The target was bacterial adenine phosphoribosyltransferase.

Target sequence: MNRENSTPTEKYDYGKSCEYIKNRVRSIPDWPIEGVIFRDITTLLQDTKAHRAICRIFYDRYRDQNIDKVVGIDARGFLFGSVLAYKLDVGFIPIRKKGKLPYKTISESYSLEYGEGTVEIHEDALTRGERVVIIDDLMATGGTIGAAVNLVDKLGGDIVECAFVVELPDLKGREKLGDRKAFSIVEFEGE

Starting minibinder: MKKPYILKTGPFSDFGFPTNDETIETDDKKEFIEKLKEKVKEYGKDPGVDQVIAIFIKQIKKLQ

This is the structural model for those sequences.
């Protein structure tokens, strides 16, 4: 194995990439309501430098962790999760909102302060003991990732980490994860 | 000085990207809060819209 990135300097190299990625997120002031800033990740998809950097960071992080499957959350988690699964040479498993998967599924609900949502996974998506990474584009309140964790747990998957491109820490989404590991490439405070 | 409450939103796409298809404008704070609650219930079922839903919930709490 090449040693070029097995030393402590690997994290330092990603600091510049993370700064570039953060700068490329489109921040839309006063939308959809006056006094807020919406973080739009579509610019990360459009910019080949940002897209490659994101995908490389995820690949380099997980390539030596014996990942068996990548689980992606509907729908923007598919955009990054499918690439990671391809680069890791493993299968990709979608988690979708209720009603969007054919065949047999199991489901999990998540609560919102003024509502709730439900996500599903195929009941045959995982074999017990398989090591998985669950990936999405953005973590806000953590409701969807919490439900996704529960679905993978029900199938007996071994969740190595939950991965995100963007996190909004003020929304405390990590609290939905308990002691499970989460990784985010960039963060925006004050949300 | 009195400023209206403005919400710019519309149906979210299948990929959960927000749209600008609708604008709700009112000078009635109670009406605006109820509209935000309606949007949380309607859109909160889609896992891809969590950032927008968090914004709506935060604004409801701020206005109440």
């Amino acid at each position: 194995m090449n040693r070029e990135n097995s030393t402590p300097t690997e994290k330092y190299d990603y600091g510049k990439s993370c700064e570039y990625i953060k700068n490329r997120v489109r921040s839309i002031p006063d939308w959809p309501i006056e006094g807020v800033i919406f973080r739009d990740i579509t610019t990360l998809l459009q910019d080949t430098k940002a897209h490659r950097a994101i995908c490389r960071i995820f690949y380099d992080r997980y390539r030596d962790q014996n990942i068996d499957k990548v689980v992606g959350i509907d729908a923007r988690g598919f955009l990054f999760g499918s690439v990671l699964a391809y680069k890791l040479d493993v299968g990709f498993i979608p988690i979708r909102k209720k009603g969007k998967l054919p065949y047999k599924t199991i489901s999990e609900s998540y609560s919102l302060e003024y509502g709730e949502g439900t996500v599903e996974i195929h009941e045959d998506a995982l074999t017990r003991g398989e090591r998985v990474v669950i990936i999405d584009d953005l973590m806000a309140t953590g409701g969807t990732i919490g439900a996704a964790v529960n679905l993978v747990d029900k199938l007996g998957g071994d969740i190595v980490e939950c991965a995100f491109v963007v996190e909004l820490p003020d929304l405390k989404g990590r609290e939905k994860l308990g002691d499970r590991k989460a990784f985010s490439i960039v963060e925006f405070e004050g949300e | 000085m009195k400023k209206p409450y403005i919400l710019k939103t519309g149906p979210f796409s299948d990929f959960g990207f927000p749209t600008n298809d609708e604008t709700i404008e009112t000078d009635d704070k109670k009406e605006f809060i109820e509209k935000l609650k309606e949007k949380v219930k309607e859109y909160g079922k889609d896992p891809g819209v969590d950032q927008v839903i968090a914004i709506f919930i935060k604004q409801i709490k701020k206005l109440q």

All structures and changes in binding described here were computed, not measured.

## Variant 1

The binder received F12->L, F15->L, D50->E and I53->V. Its D50, in helix 2, hydrogen-bonded to target T141, while F15 met target A75 and R76, I53 met target L112, and F12 had no lasting partner. Through these mutations, predicted affinity rose, and the variant became the parent sequence.

E50 hydrogen-bonded to the target backbone from A140 through T144. Its extra methylene probably carried the carboxylate deeper into this loop, where backbone NH groups can cradle a negative charge, though the mutation was not tested alone.

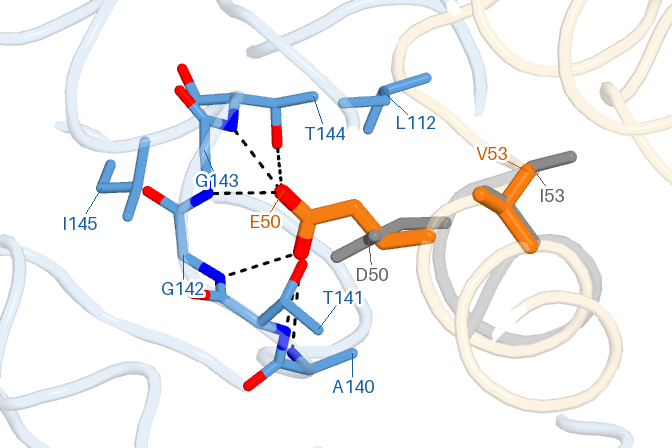
D50->E and I53->V near target A140–T144 and L112, with old side chains gray, new ones orange and target residues blue. In every panel, a dashed line is a polar contact in that particular model; the text goes by what most predictions agree on, which may be fewer bonds.

## Variant 2

Next came G16->R, G48->M, I57->K and I60->F. Both glycines lay by target R76, G48 bonding through its backbone, while I57 touched target E113 and I60 target Y114. This variant was a far weaker predicted binder than the parent sequence.

The binder shifted. Its K57 formed a salt bridge with target E113, but M48 lost the R76 bond, and R16 and F60 found no stable partners. The glycine positions may have had little room for side chains.

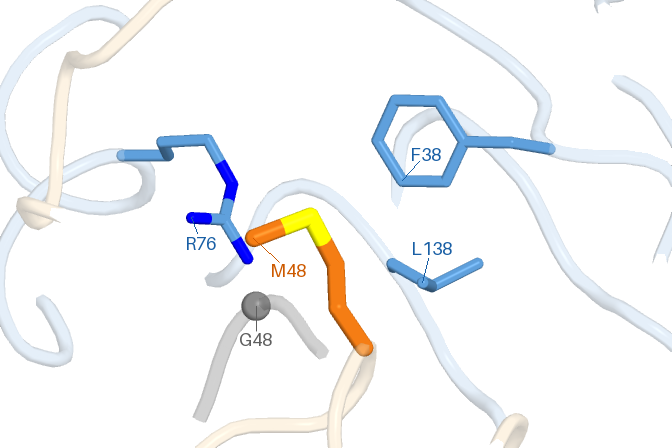
G48->M near target F38, R76 and L138, with the old binder overlaid on the new pose.

## Variant 3

Of the binder positions in D21->N, V49->S and V52->I, only V52 had a regular partner, target P32. As a result of these mutations, predicted affinity was gained, and all were carried forward.

I52 still met target P32, now joined by binder I55, and binder P18 reached target F38. Snugger nonpolar packing may have helped, but the contacts offered no clear explanation.

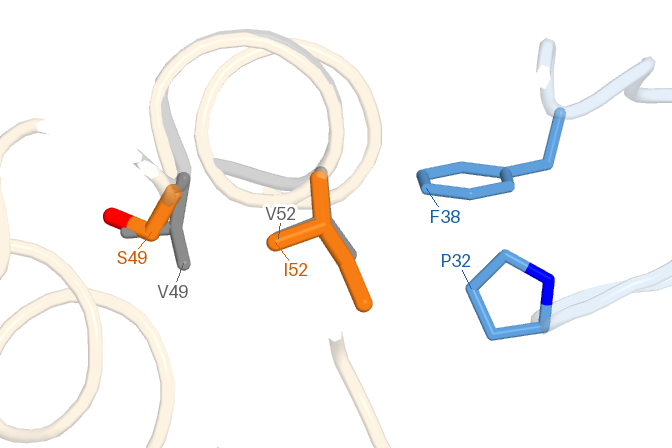
V52->I and V49->S, shown with target P32 and F38.

## Variant 4

This variant combined L7->F, L36->F, G48->R and I55->V. Binder L7 and I55 rested against target P32, L36 grazed target I33, and G48 bonded to target R76. It was expected to bind much more weakly than the parent sequence.

Both F7 and V55 lost target P32, plausibly loosening that hydrophobic patch. R48 kept its backbone bond, but binder G16 lost its own bond to target R76.

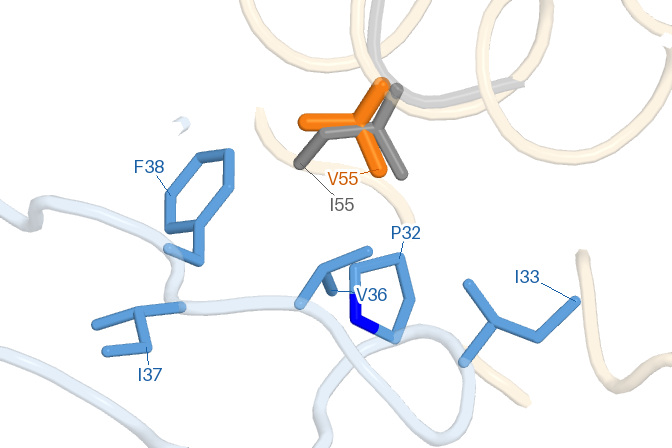
I55->V beside target P32, V36 and F38.

## Variant 5

The mutations were P47->V, E50->H, I52->P and I55->F. Binder P47 nestled among target D74, K97, V119 and T144, E50 held the target's A140–T144 loop, and I52 and I55 covered target P32. Together, the changes weakened the predicted interaction.

F55 reached target I37 and F38, but V47, H50 and P52 made only glancing contacts. Histidine probably could not replace the carboxylate, and proline may have strained helix 2.

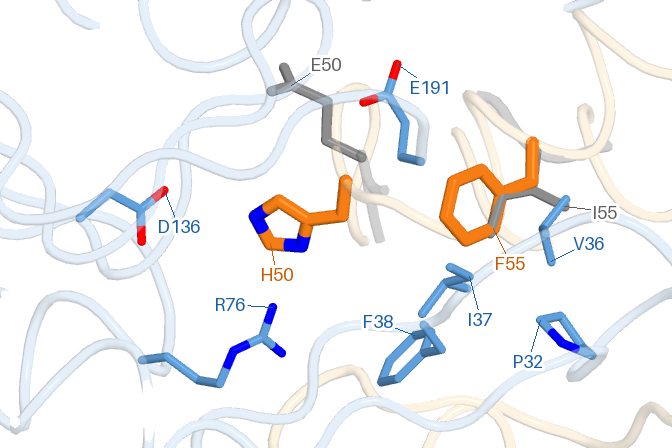
E50->H and I55->F with target V36, F38, R76 and D136.

## Variant 6

Here L15->Q, N20->L, E50->A and V53->I were introduced. Binder L15 hydrogen-bonded to target R76, N20 to target W31 and E50 to the target's A140–T144 loop, while V53 touched target L112. With these mutations, predicted affinity fell sharply.

I53 kept its partner, but the other positions lost their hydrogen bonds. This was the likely cost, since neither alanine nor leucine has a side chain able to form them.

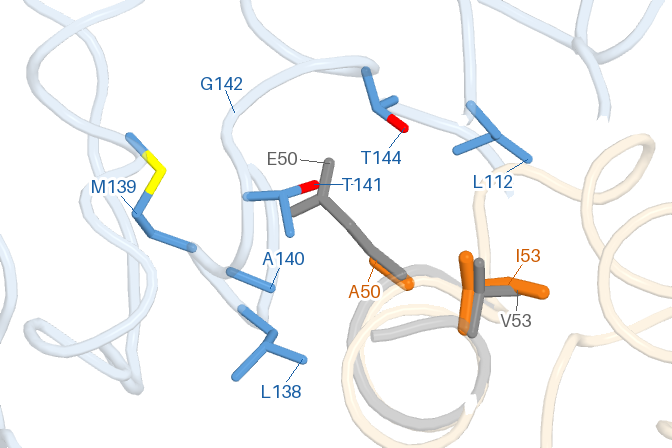
E50->A and V53->I near target A140–G142 and L112.

## Variant 7

F17->I, L36->Y and Q51->K followed. Binder F17 lay against target I41, T42 and R76, L36 skimmed target I33, and Q51 sat among target F38, L138 and L168, bonding to the backbone of R39. The variant was a weaker predicted binder than the parent sequence.

I17 moved to target W31 and F38. K51 gained a salt bridge to target E191, which apparently did not repay the lost backbone bond and packing.

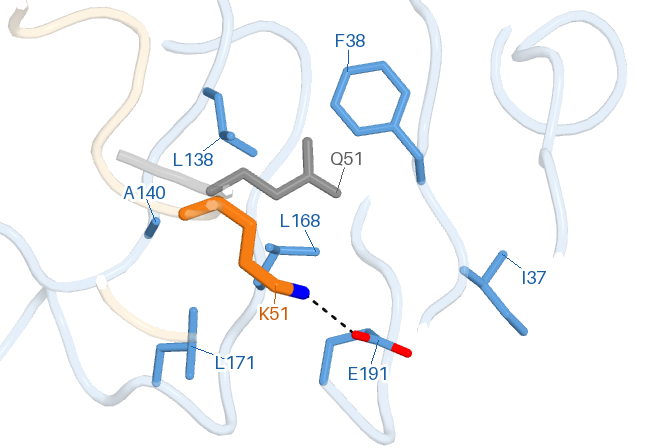
Q51->K among target F38, L138, L168 and E191.

## Variant 8

The binder took K3->L, L15->K, K37->R and E50->R. The original residues engaged target E34, R76, Y114 and the A140–T144 loop, respectively. As a result, much predicted affinity was lost.

R50 paired with target D136 and D137, but gave up the loop's hydrogen bonds and approached the like-charged target R76. This site seemed to prefer an anion despite its nearby aspartates. L3 and K15 also lost their predecessors' polar contacts.

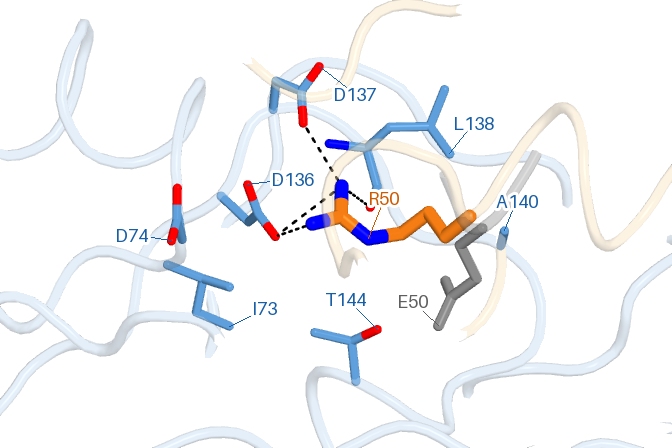
E50->R near target D136, D137, L138 and A140.

## Variant 9

This variant carried K41->E, D46->E, F56->Q and Q59->N. Binder K41 brushed target Y114, D46 formed a salt bridge with target K97, F56 covered target P32 and I33, and Q59 touched I33. It was expected to bind far more weakly than the parent sequence.

No reliable arrangement of the complex emerged, so new contacts could not be assigned. Replacing an aromatic ring with a polar amide on a hydrophobic patch was one possible cause.

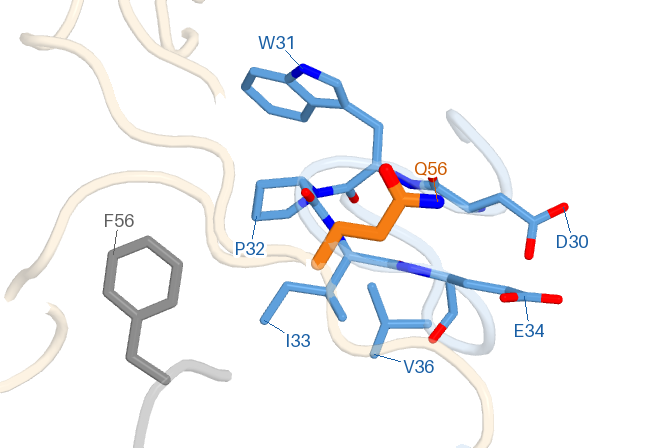
F56->Q near target P32 and I33, with the variant overlaid on the earlier pose.

## Variant 10

The next set was I6->T, K8->F, L15->I and V40->Q. Binder I6 lay at the fringe of target P32, K8 met target W31 and P32, L15 bonded to target R76, and V40 touched target Y114. The set weakened the modelled interaction.

F8 kept its backbone pairing, and Q40 added a bond to the backbone of target Y114. However, I15 lost its bond to target R76, and binder V53 left target L112, losses that may have outweighed the gain.

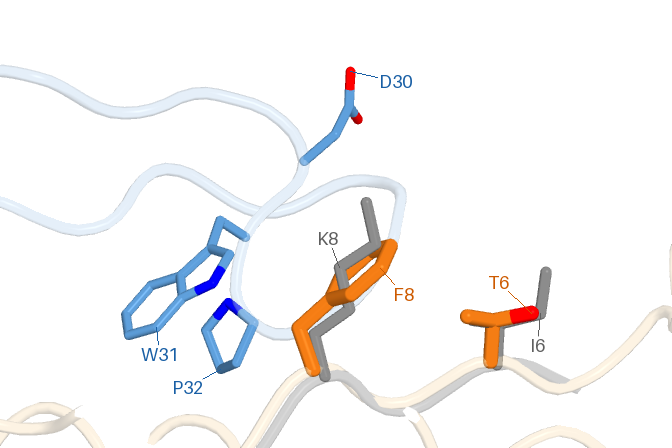
K8->F and I6->T beside target D30, W31 and P32.

## Variant 11

K3->Y, D46->F, P47->V and E50->L were made together. Binder K3 and D46 formed salt bridges with target E34 and K97, P47 sat between target D74 and V119, and E50 gripped the target's A140–T144 loop. Through these changes, predicted affinity dropped steeply.

Both salt bridges vanished, V47 retained only target T144, and L50 made no hydrogen bonds. Hydrophobic bulk seemed a poor substitute at these polar sites.

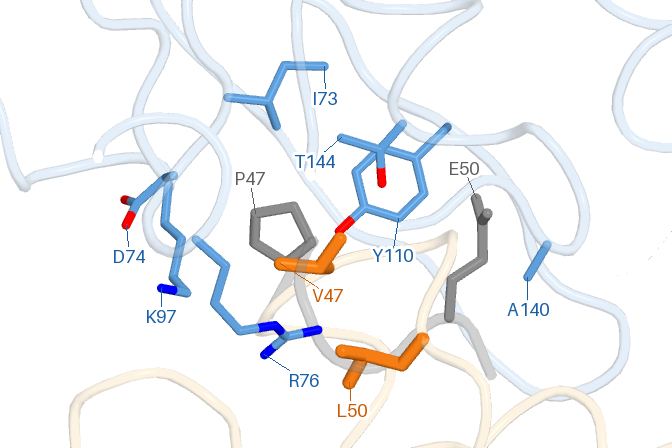
E50->L and P47->V with target R76, K97, A140 and T144.

## Variant 12

In I6->K, K45->R and P47->L, binder I6 and K45 were peripheral, whereas P47 fitted against target D74, K97, V119 and T144. The variant was a weaker predicted binder than the parent sequence.

L47 reached target R96 and Y110 but left T144. Binder G44 lost its bond to target Y110, and E50 its bond to target A140, suggesting that the larger side chain disturbed its neighbors.

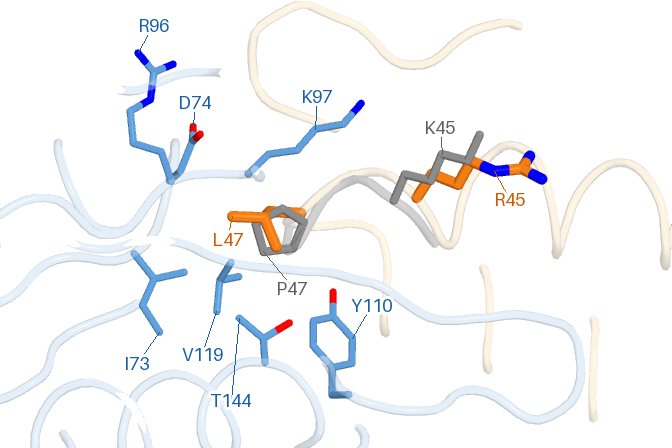
P47->L and K45->R near target D74, R96, K97 and Y110.

## Variant 13

The mutations were K3->R, N20->R, K45->L and P47->E. Binder K3 paired with target E34, N20 bonded to target W31, K45 grazed target E116, and P47 adjoined target D74 and K97. As a result of the changes, a large loss of affinity was predicted.

E47 placed a negative charge beside target D74, a probable repulsion. R3 lost the salt bridge, and R20 touched target W31 without hydrogen bonding.

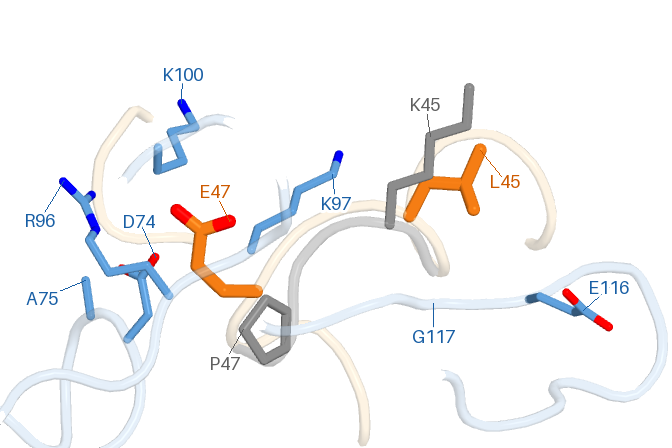
P47->E and K45->L near target D74, K97 and E116.

## Variant 14

P18->Y, Q51->F and I60->F each introduced an aromatic ring. Binder P18 touched target W31 and F38, Q51 bonded to the backbone of target R39, and I60 met target Y114. This variant was expected to bind much less tightly than the parent sequence.

Y18 and F60 kept those partners. F51 found hydrophobic neighbors, including target V36 and L171, but lost the R39 bond. As with lysine, the missing amide may have mattered.

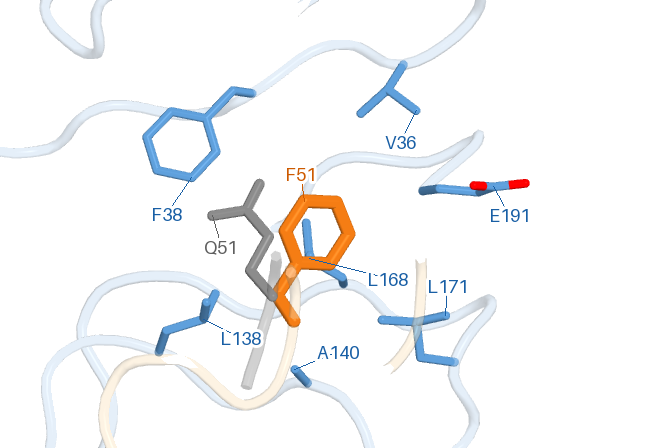
Q51->F among target V36, F38, L168 and L171.

## Variant 15

The binder received I6->T, T9->D, I24->F and K58->L. Its I6 only brushed target P32 and I33, and the others had no persistent partners. These mutations strengthened the predicted interaction, and the variant became the parent sequence.

L58, in helix 2, now lay against target L171, and binder I57 reached target Y114. The leucine pairing plausibly extended the hydrophobic interface, although D9 and F24 could have acted through the binder's fold.

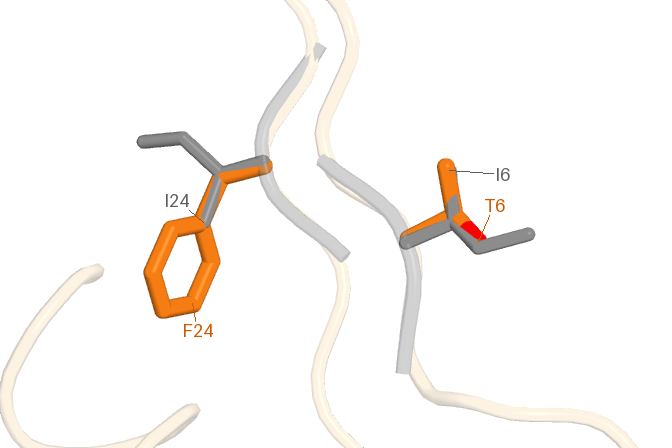
I6->T and I24->F, with no target residue near enough to be drawn.

## Variant 16

This variant combined P18->F, G44->N, E50->D and I55->F. Binder P18 touched target W31 and F38, G44 bonded to target Y110, E50 spanned the target's A140–T144 loop, and I55 met target P32 and V36. With these mutations, predicted affinity fell markedly.

D50 kept the charge but no longer reached target G143 or T144, suggesting that length also mattered. F55 again left target P32, while F18 and N44 retained the earlier contacts.

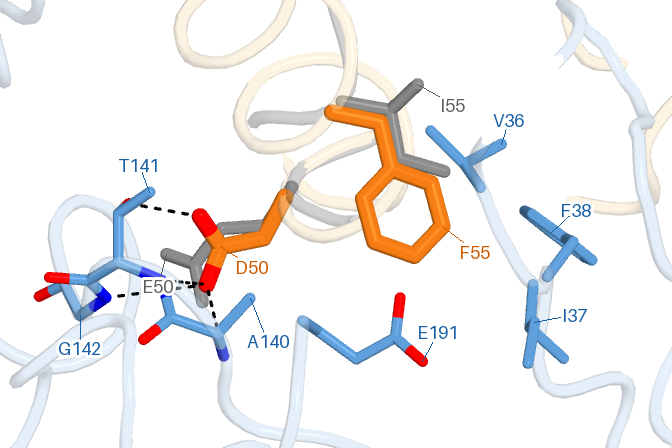
E50->D and I55->F near target A140–G142, V36 and F38.

## What the predictions favored

The best design was variant 15, which also carried the mutations of variants 1 and 3 and was predicted to bind far better than the starting binder.

Final sequence: MKKPYTLKDGPLSDLGFPTNNETFETDDKKEFIEKLKEKVKEYGKDPGSEQIVAIFILQIKKLQ

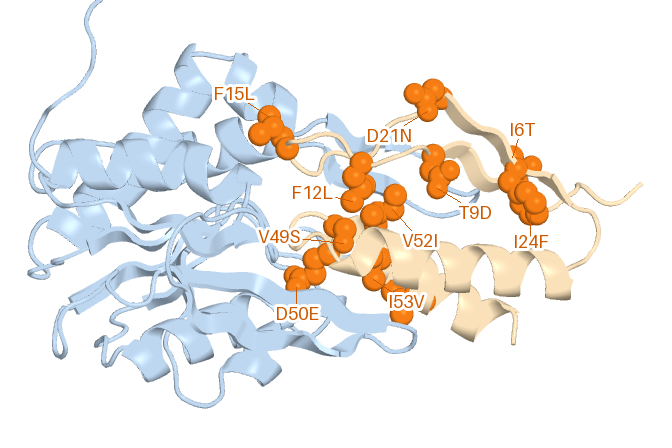
The final complex, with the target pale blue, the binder pale orange and side chains that differ from the start as orange spheres.

Because mutations always came in groups, preferences at single positions remained inferences. The predictions favored glutamate at binder position 50, reaching along the target's A140–T144 backbone, and glutamine at 51, bonding to target R39. They favored compact binder loops, with P47 beside target D74 and K97, and with G16 and G48 joining L15 in backbone bonds to target R76.

Around this polar center, they favored nonpolar binder side chains: L7, I52, I55 and F56 on target P32, F17 by target I41, V53 on target L112, I57 and I60 on target Y114, and L58 on target L171. The best design also kept salt bridges from binder K3, D46 and K61 to target E34, K97 and E113.

The changes to avoid, by these predictions, were shortening, neutralizing or reversing the charge of binder E50, replacing its P47 or Q51, enlarging its interface glycines, and putting phenylalanine at 55 or 60.